The starting design was a 68-residue helical minibinder that lay with its second and third helices against the target, a DUF6950 domain-containing protein from Alphaproteobacteria.

Target sequence: MTPLERRHAAIEATMARYRGRPFAWGRVDCAKMAAFHLKKLGFPISISKAGSYSSAIGAKRAIGRMGYDNLTDLLDGLGLTRIPYSRLMLGDIVLAEGHGGVDALGIYASNGHVLGFHEDMLDHGLVTVDLTPVAAWSVL

Starting binder sequence: MSRRFFKEVKRDLKKRGKKNPELADEFVEVFNIILKKIKKAKSKDELEDAKFILKMTADMLKELVRSL

Structure prediction before any mutation:
């Protein structure tokens, strides 16, 4: 598969898996969605050390169990390359400040559109959201 | 998707193909895959997902052409 085909296959699989699935910490959340997406792109993500969690605080502790202080350090540790917003392409990872002290991950589509979970639409599953990224990573 | 949409995609593919024919061929392959998924979609959700990705792919191509 070409890099462009890999990006499209990953985002299609992610949309198919997460659209319409209500948000639930530890089952259907932005970290689980991003991990699934990155696995489809061939990143060797082992989440077994994260353990189970069912809350925002639990999610933060799970990141700590993986050996990282925060989501930014985790993404850097996976070997993803930081990029400026202007270089985002379909399937890249974006991070925005989340509510409750846990940052939110999204998957960039195009033209400012991001796939993610919206706090007012958690029952709708993965949707298109507007967010202001504080960080972005290329998945190449 | 309108006739104008596809006309613009074809135009953008020609422009990108002059500068980077290998990348233009990648876009053609992806567009063919997406169009096949639209034709074969078995549910409204599958159809809407395929249409969304088609639009996002066309927008990405347009952005790359504009950066030439």
């Amino acid at each position: 598969m070409t890099p462009l085909e890999r990006r499209h296959a990953a985002i299609e699989a992610t949309m198919a898996r997460y659209r319409g699935r209500p948000f639930a910490w530890g089952r259907v959340d932005c970290a689980k969605m991003a991990a699934f997406h990155l696995k489809k792109l061939g990143f060797p993500i082992s989440i077994s050390k994260a353990g189970s969690y069912s809350s925002a605080i639990g999610a933060k502790r799970a990141i700590g169990r993986m050996g990282y202080d925060n989501l930014t350090d985790l993404l850097d540790g996976l070997g993803l390359t930081r990029i400026p917003y202007s270089r985002l392409m379909l399937g890249d990872i974006v991070l925005a400040e989340g509510h409750g002290g846990v940052d939110a991950l999204g998957i960039y589509a195009s033209n400012g559109h991001v796939l993610g979970f919206h706090e007012d639409m958690l029952d709708h599953g993965l949707v298109t959201v507007d967010l202001t990224p504080v960080a972005a990573w290329s998945v190449l | 998707m309108s006739r104008r949409f596809f006309k613009e995609v074809k135009r953008d593919l020609k422009k990108r193909g002059k500068k980077n024919p290998e990348l233009a061929d990648e876009f053609v392959e992806v567009f063919n895959i997406i169009l096949k998924k639209i034709k074969k979609a078995k549910s409204k959700d599958e159809l809407e997902d395929a249409k969304f990705i088609l639009k996002m792919t066309a927008d990405m191509l347009k952005e790359l052409v504009r950066s030439l």

On binder helix 2, E26, F27 and V30 gathered around target L4, while K37 formed a salt bridge with target E12. On helix 3, binder D49 paired with target R19, and F52, I53, M56 and M60 covered a largely nonpolar surface that included target M15, M89, L90, A109 and L115. All structures and outcomes here were predicted by computation, and none was measured.

## Step 1: E26Y and D59A

Under E26Y and D59A, predicted affinity for the target went down. Binder E26 had hydrogen-bonded to target T2 and rested against L4, while binder D59 had only grazed target S110 and N111. The variant could not be placed reliably, so neither edit could be singled out. The starting design remained the parent, the best design so far and the base for further edits.

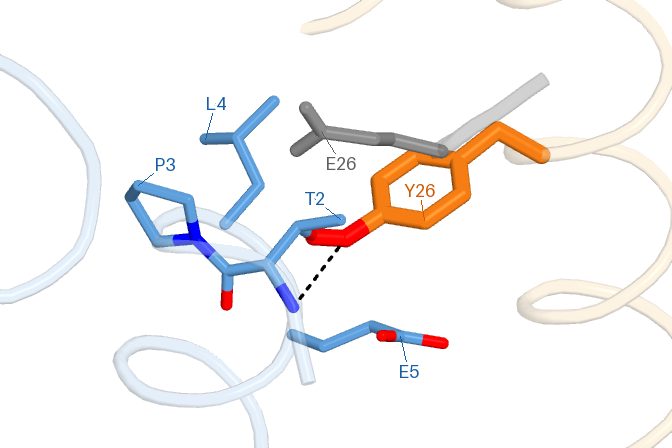
E26Y beside target T2, L4 and E5, with the old side chain in gray, the new one in orange and target residues in blue. Here and below, any dashes link polar atoms that lie close in one sampled model; the text counts only contacts that most of the models share.

## Step 2: E26Q and M60Q

With E26Q and M60Q, the modelled hold of the binder on the target tightened. Binder Q26 stayed against target T2 and L4, but its hydrogen bond moved from T2 to the backbone of L4. Binder Q60 gave up methionine's contact with target L4, kept M89 and L90, and bonded to the L90 backbone. Binder E63 also gained a hydrogen bond to target Y108. Glutamine's amide may suit these exposed backbone groups, though the edits were not tested apart. Both were carried forward.

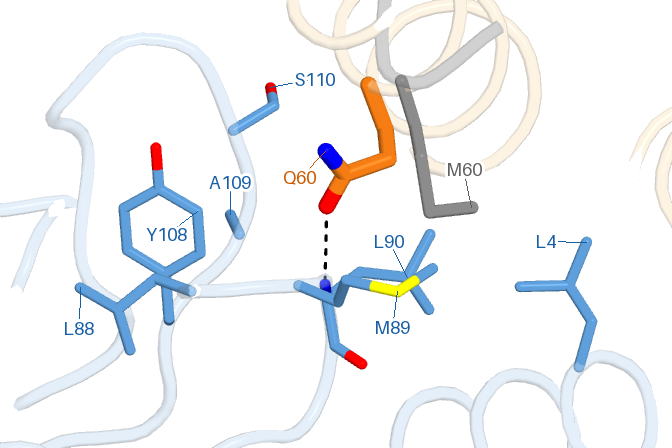
M60Q among target residues including L4, M89, L90 and Y108.

## Step 3: F27L and V30M

Following F27L and V30M, the binder was predicted to bind much more weakly than the parent. Both helix 2 residues had lain against target L4, with V30 also reaching target E5 and H8. No dependable binding arrangement emerged. Since both replacements were hydrophobic, this patch may require a particular shape as well as nonpolar character. The edits were dropped.

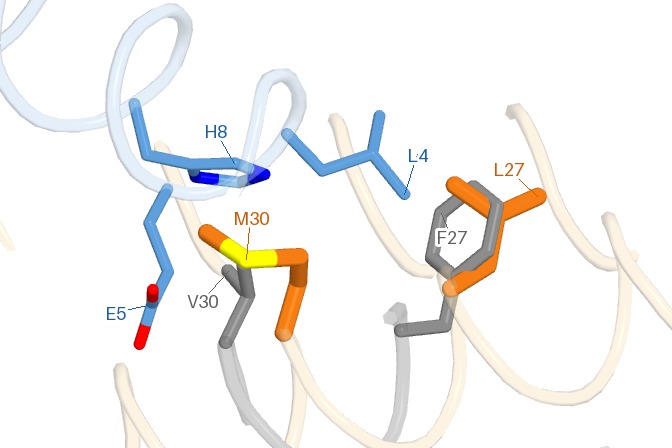
V30M and F27L beside target L4, E5 and H8.

## Step 4: M56I

Once M56I was made, computed recognition of the target improved. In the parent, binder M56 on helix 3 touched target I11 and A109. Isoleucine kept both and added target S110, against which binder D59 now also packed and formed a hydrogen bond. The shorter, branched side chain may have let the helix settle closer to this target strand. M56I joined the parent.

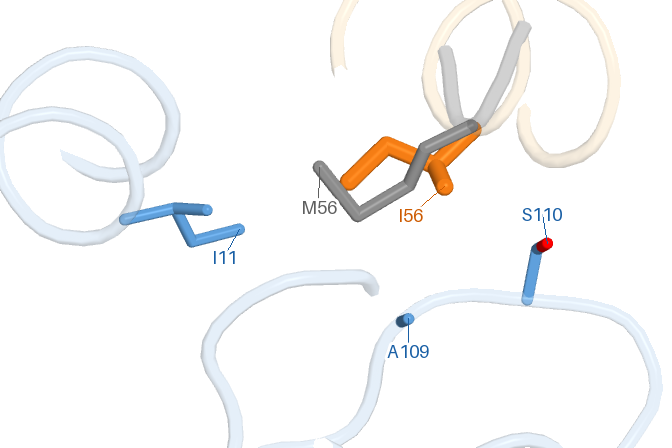
M56I with target I11, A109 and S110.

## Step 5: D59E

D59E in the binder was expected to leave affinity for the target about intact. Binder D59 had packed against and hydrogen-bonded to target S110 and N111. The longer glutamate kept only the bond to S110, and binder I56 lost touch with that serine. The lost contacts apparently mattered little here. The parent kept D59.

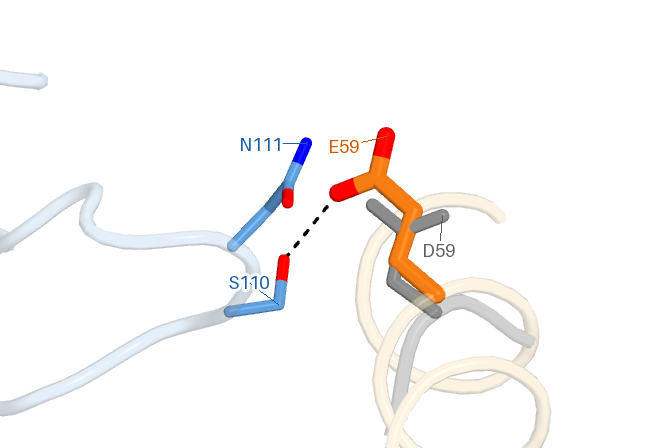
D59E next to target S110 and N111.

## Step 6: F27N and D49A

With F27N and D49A, the modelled complex seemed far more loosely bound. The edits removed the binder's ring from target L4 and, on helix 3, the aspartate that had touched target M15 and formed a salt bridge with R19. The variant's position on the target was uncertain, and either loss could have contributed. Neither edit was kept.

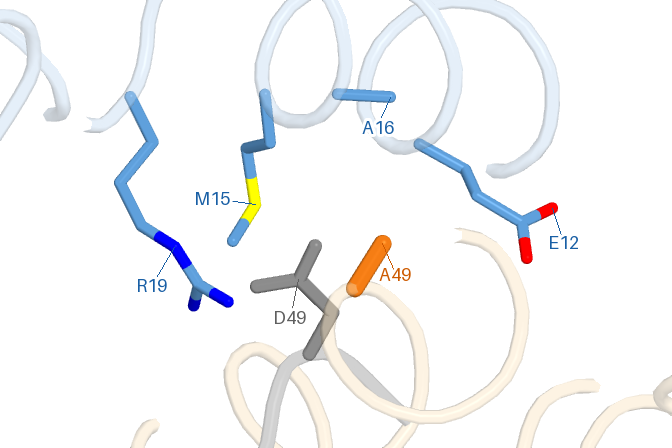
D49A near target E12, M15, A16 and R19.

## Step 7: Q26F and D59W

Under Q26F and D59W, predicted affinity fell sharply. Binder Q26 had bonded to the backbone of target L4, and binder D59 to target S110 and N111. Bulky aromatics probably could not reproduce those polar contacts, but there was no trustworthy structure to show this or to divide the blame. The parent stood.

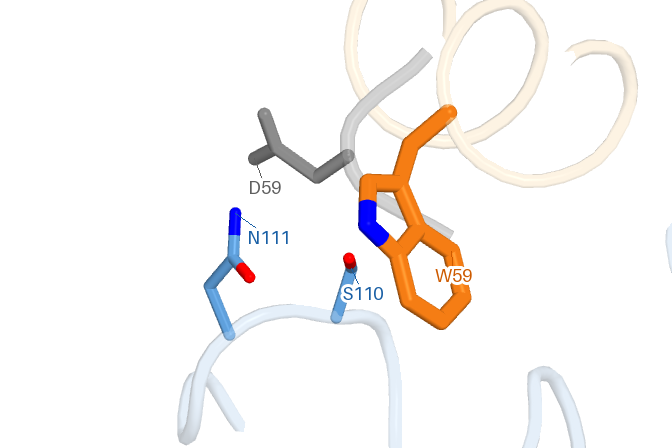
D59W beside target S110 and N111.

## Step 8: I53T

With I53T, the binder's computed hold on the target tightened. Binder I53, on helix 3, had contacted target H8, E12 and M15, whereas threonine touched only H8. The contacts alone did not explain the gain, although a smaller, polar side chain might sit more comfortably near the charged E12. T53 was carried forward.

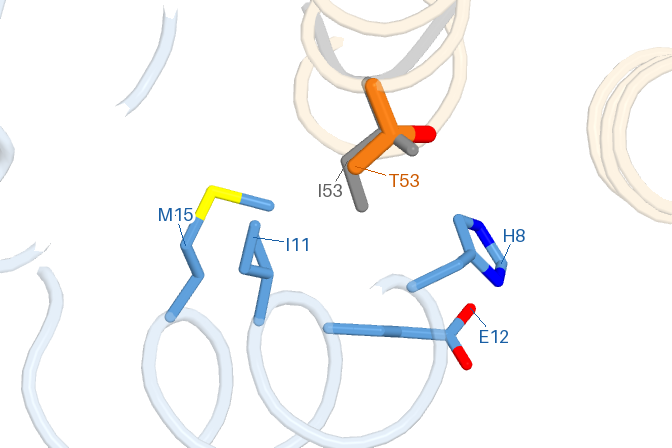
I53T facing target H8, I11, E12 and M15.

## Step 9: K37N and D59N

Following K37N and D59N, the binder was predicted to bind about as strongly as before. At binder position 37, the salt bridge to target E12 became a hydrogen bond. Binder N59 still bonded to target S110 but merely touched N111. Elsewhere, binder D45 gained a salt bridge to target R19, and binder I56 lost contact with target S110. These changes may have been minor or may have cancelled out. The parent was unchanged.

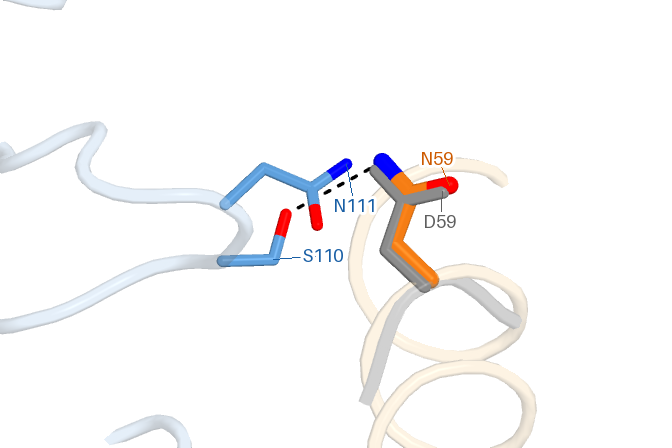
D59N with target S110 and N111.

## Step 10: E29R and K37N

When E29R and K37N were made, predicted recognition of the target improved. Binder E29, on helix 2, had placed a negative charge close to target E5, and arginine now lay against that glutamate. Binder N37 again replaced the salt bridge to target E12 with a hydrogen bond, while binder E63 lost its bond to target Y108. Relief of charge repulsion was a plausible cause, but E29R was never tested alone. Both edits entered the parent.

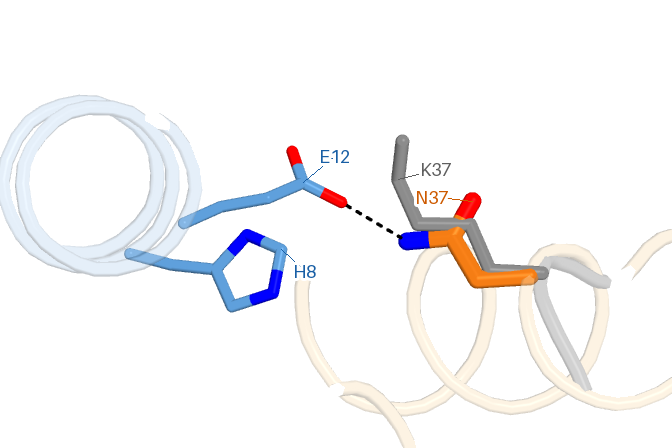
K37N near target H8 and E12.

## Step 11: Q26N and I34F

Q26N and I34F in the binder were expected to lower affinity greatly. In the parent, Q26 reached the backbone of target L4, and I34, further along helix 2, rested on target H8. The variant had no reliable placement. Asparagine may have been too short to keep the hydrogen bond, or phenylalanine too large for its space. Both were discarded.

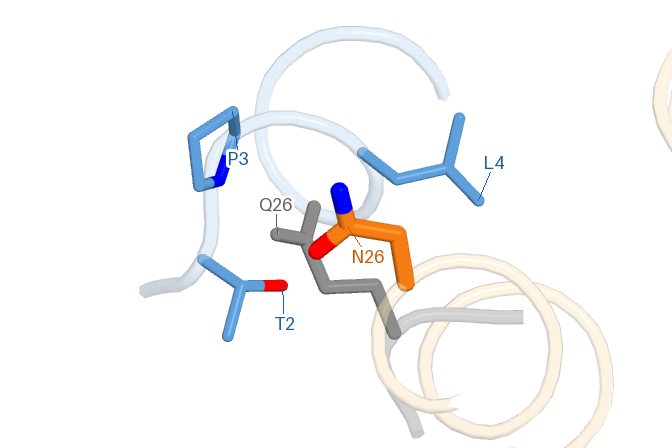
Q26N, laid onto the parent's pose, beside target T2, P3 and L4.

## Step 12: F27Q

With F27Q, the predicted complex seemed much more loosely bound. Binder F27 had leaned on target L4, and without it the binder found no convincing position. This single edit isolated position 27 and agreed with the paired edits that had put leucine or asparagine there. The broad aromatic face was probably needed to cover L4, or perhaps to support the binder's own fold. F27 stayed.

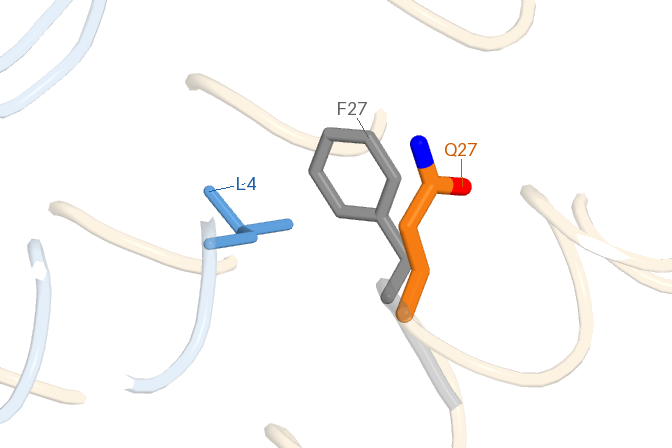
F27Q next to target L4.

## Step 13: I34H and I56S

Under I34H and I56S, computed affinity dropped steeply. Binder H34 kept isoleucine's contact with target H8 and added a hydrogen bond to it. Binder I56 had fitted against target I11, L90, A109 and S110, but serine lost I11 and only skimmed the rest. Binder Q60 also stopped packing against target L90, though binder F52 gained target T128. Lost nonpolar packing at position 56 was a likely cause, but a cost from H34 could not be excluded. The parent was retained.

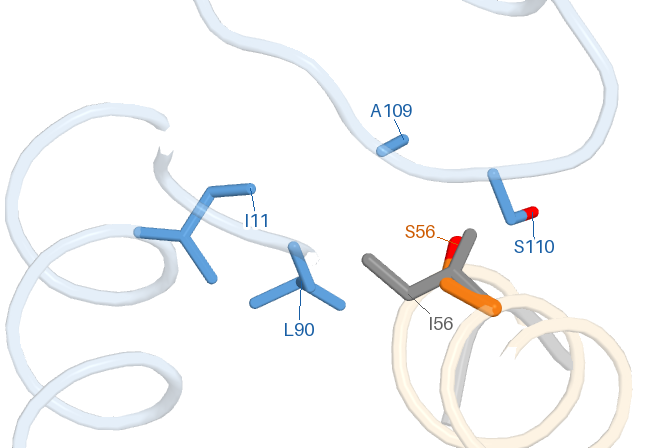
I56S among target I11, L90, A109 and S110.

## Step 14: I33Y

With I33Y, the modelled hold on the target loosened greatly. Binder I33, on helix 2, had sat against target E5. Tyrosine instead lay on target H8 and hydrogen-bonded to E12, and binder T53 gained a bond to H8. The added bonds did not account for the result, and the large ring may have disturbed the fit between the helices. The edit was dropped.

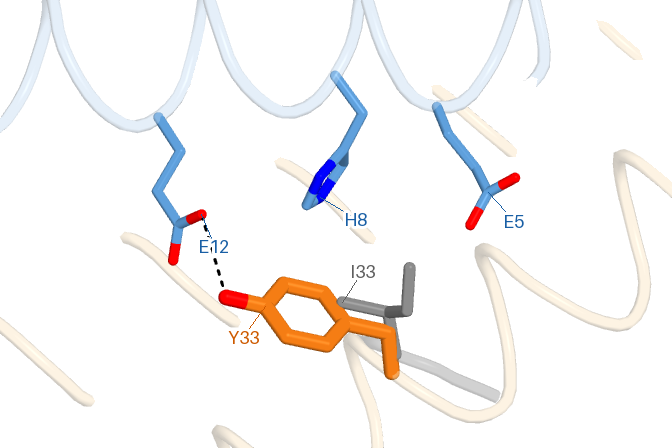
I33Y with target E5, H8 and E12.

## Step 15: F52L and Q60W

Following F52L and Q60W, the binder was predicted to bind far more weakly. At binder position 52, leucine kept target M15 but lost A109 and L115. At position 60, tryptophan kept target M89 and L90 and reached L4, but gave up the hydrogen bond to the L90 backbone.

Contacts also shifted along helix 3. Binder I56 stopped packing against target I11 and S110, and the hydrogen bond to S110 passed from binder D59 to the I56 backbone. Binder T53 gained target M15. Either edit might have unseated the helix, and neither was kept.

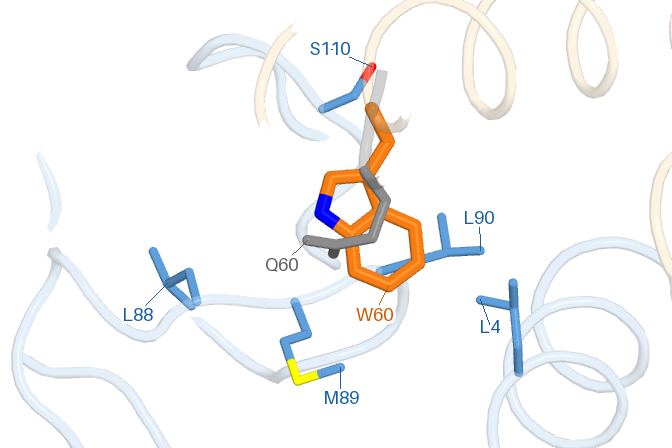
Q60W among target L4, L88, M89, L90 and S110.

## Step 16: R16Y and N20D

After R16Y and N20D were made, predicted recognition of the target improved. Binder position 16 lay in helix 1 and position 20 in the following loop, and neither made lasting contact with the target before or after. The contacts therefore offered no explanation, and any effect was presumably indirect. Both edits were kept.

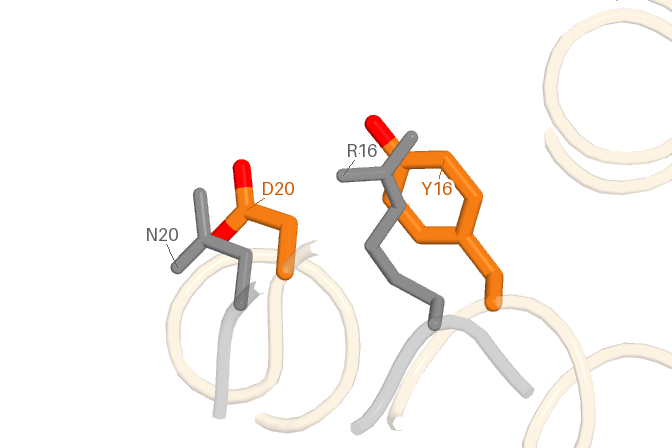
R16Y and N20D on the binder, with no target residue close enough to be drawn.

## The best design and what the target wanted

The design from step 16 was the best overall, with a confidently modelled interface and far better predicted binding than the start. It carried R16Y, N20D, E26Q, E29R, K37N, I53T, M56I and M60Q.

Final binder sequence: MSRRFFKEVKRDLKKYGKKDPELADQFVRVFNIILKNIKKAKSKDELEDAKFTLKITADQLKELVRSL

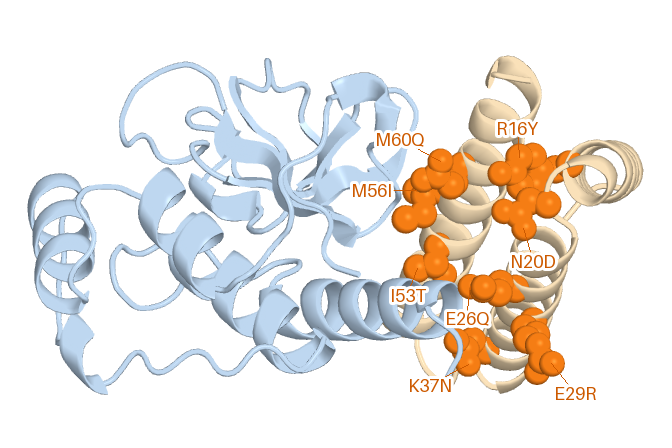
The whole final complex, with the target in pale blue, the binder in pale orange and side chains that differ from the start as orange spheres.

The predictions favored a closely fitted nonpolar core. On binder helix 2, this meant an aromatic F27 against target L4 and compact, branched V30, I33 and I34 along target E5 and H8, with the clearest evidence at positions 27 and 33. On helix 3, it meant a branched I56 against target I11 and A109, alongside binder F52 over target M15 and L115. A small, polar threonine was preferred to isoleucine at binder position 53, beside target H8.

Around that core, the favored designs had glutamines at binder positions 26 and 60 bonding to the target backbone, and R29 and N37 facing the acidic target residues E5 and E12. They retained binder D49 opposite target R19, and position 59 tolerated aspartate, glutamate or asparagine as a partner for target S110.

The predictions argued against replacing binder F27 or putting tyrosine at 33. Less certainly, because those edits came in pairs, they disfavored aromatics at 26, 34, 59 and 60 and smaller side chains at 52 and 56. An added hydrogen bond was no guarantee of better predicted binding when the surrounding packing changed with it.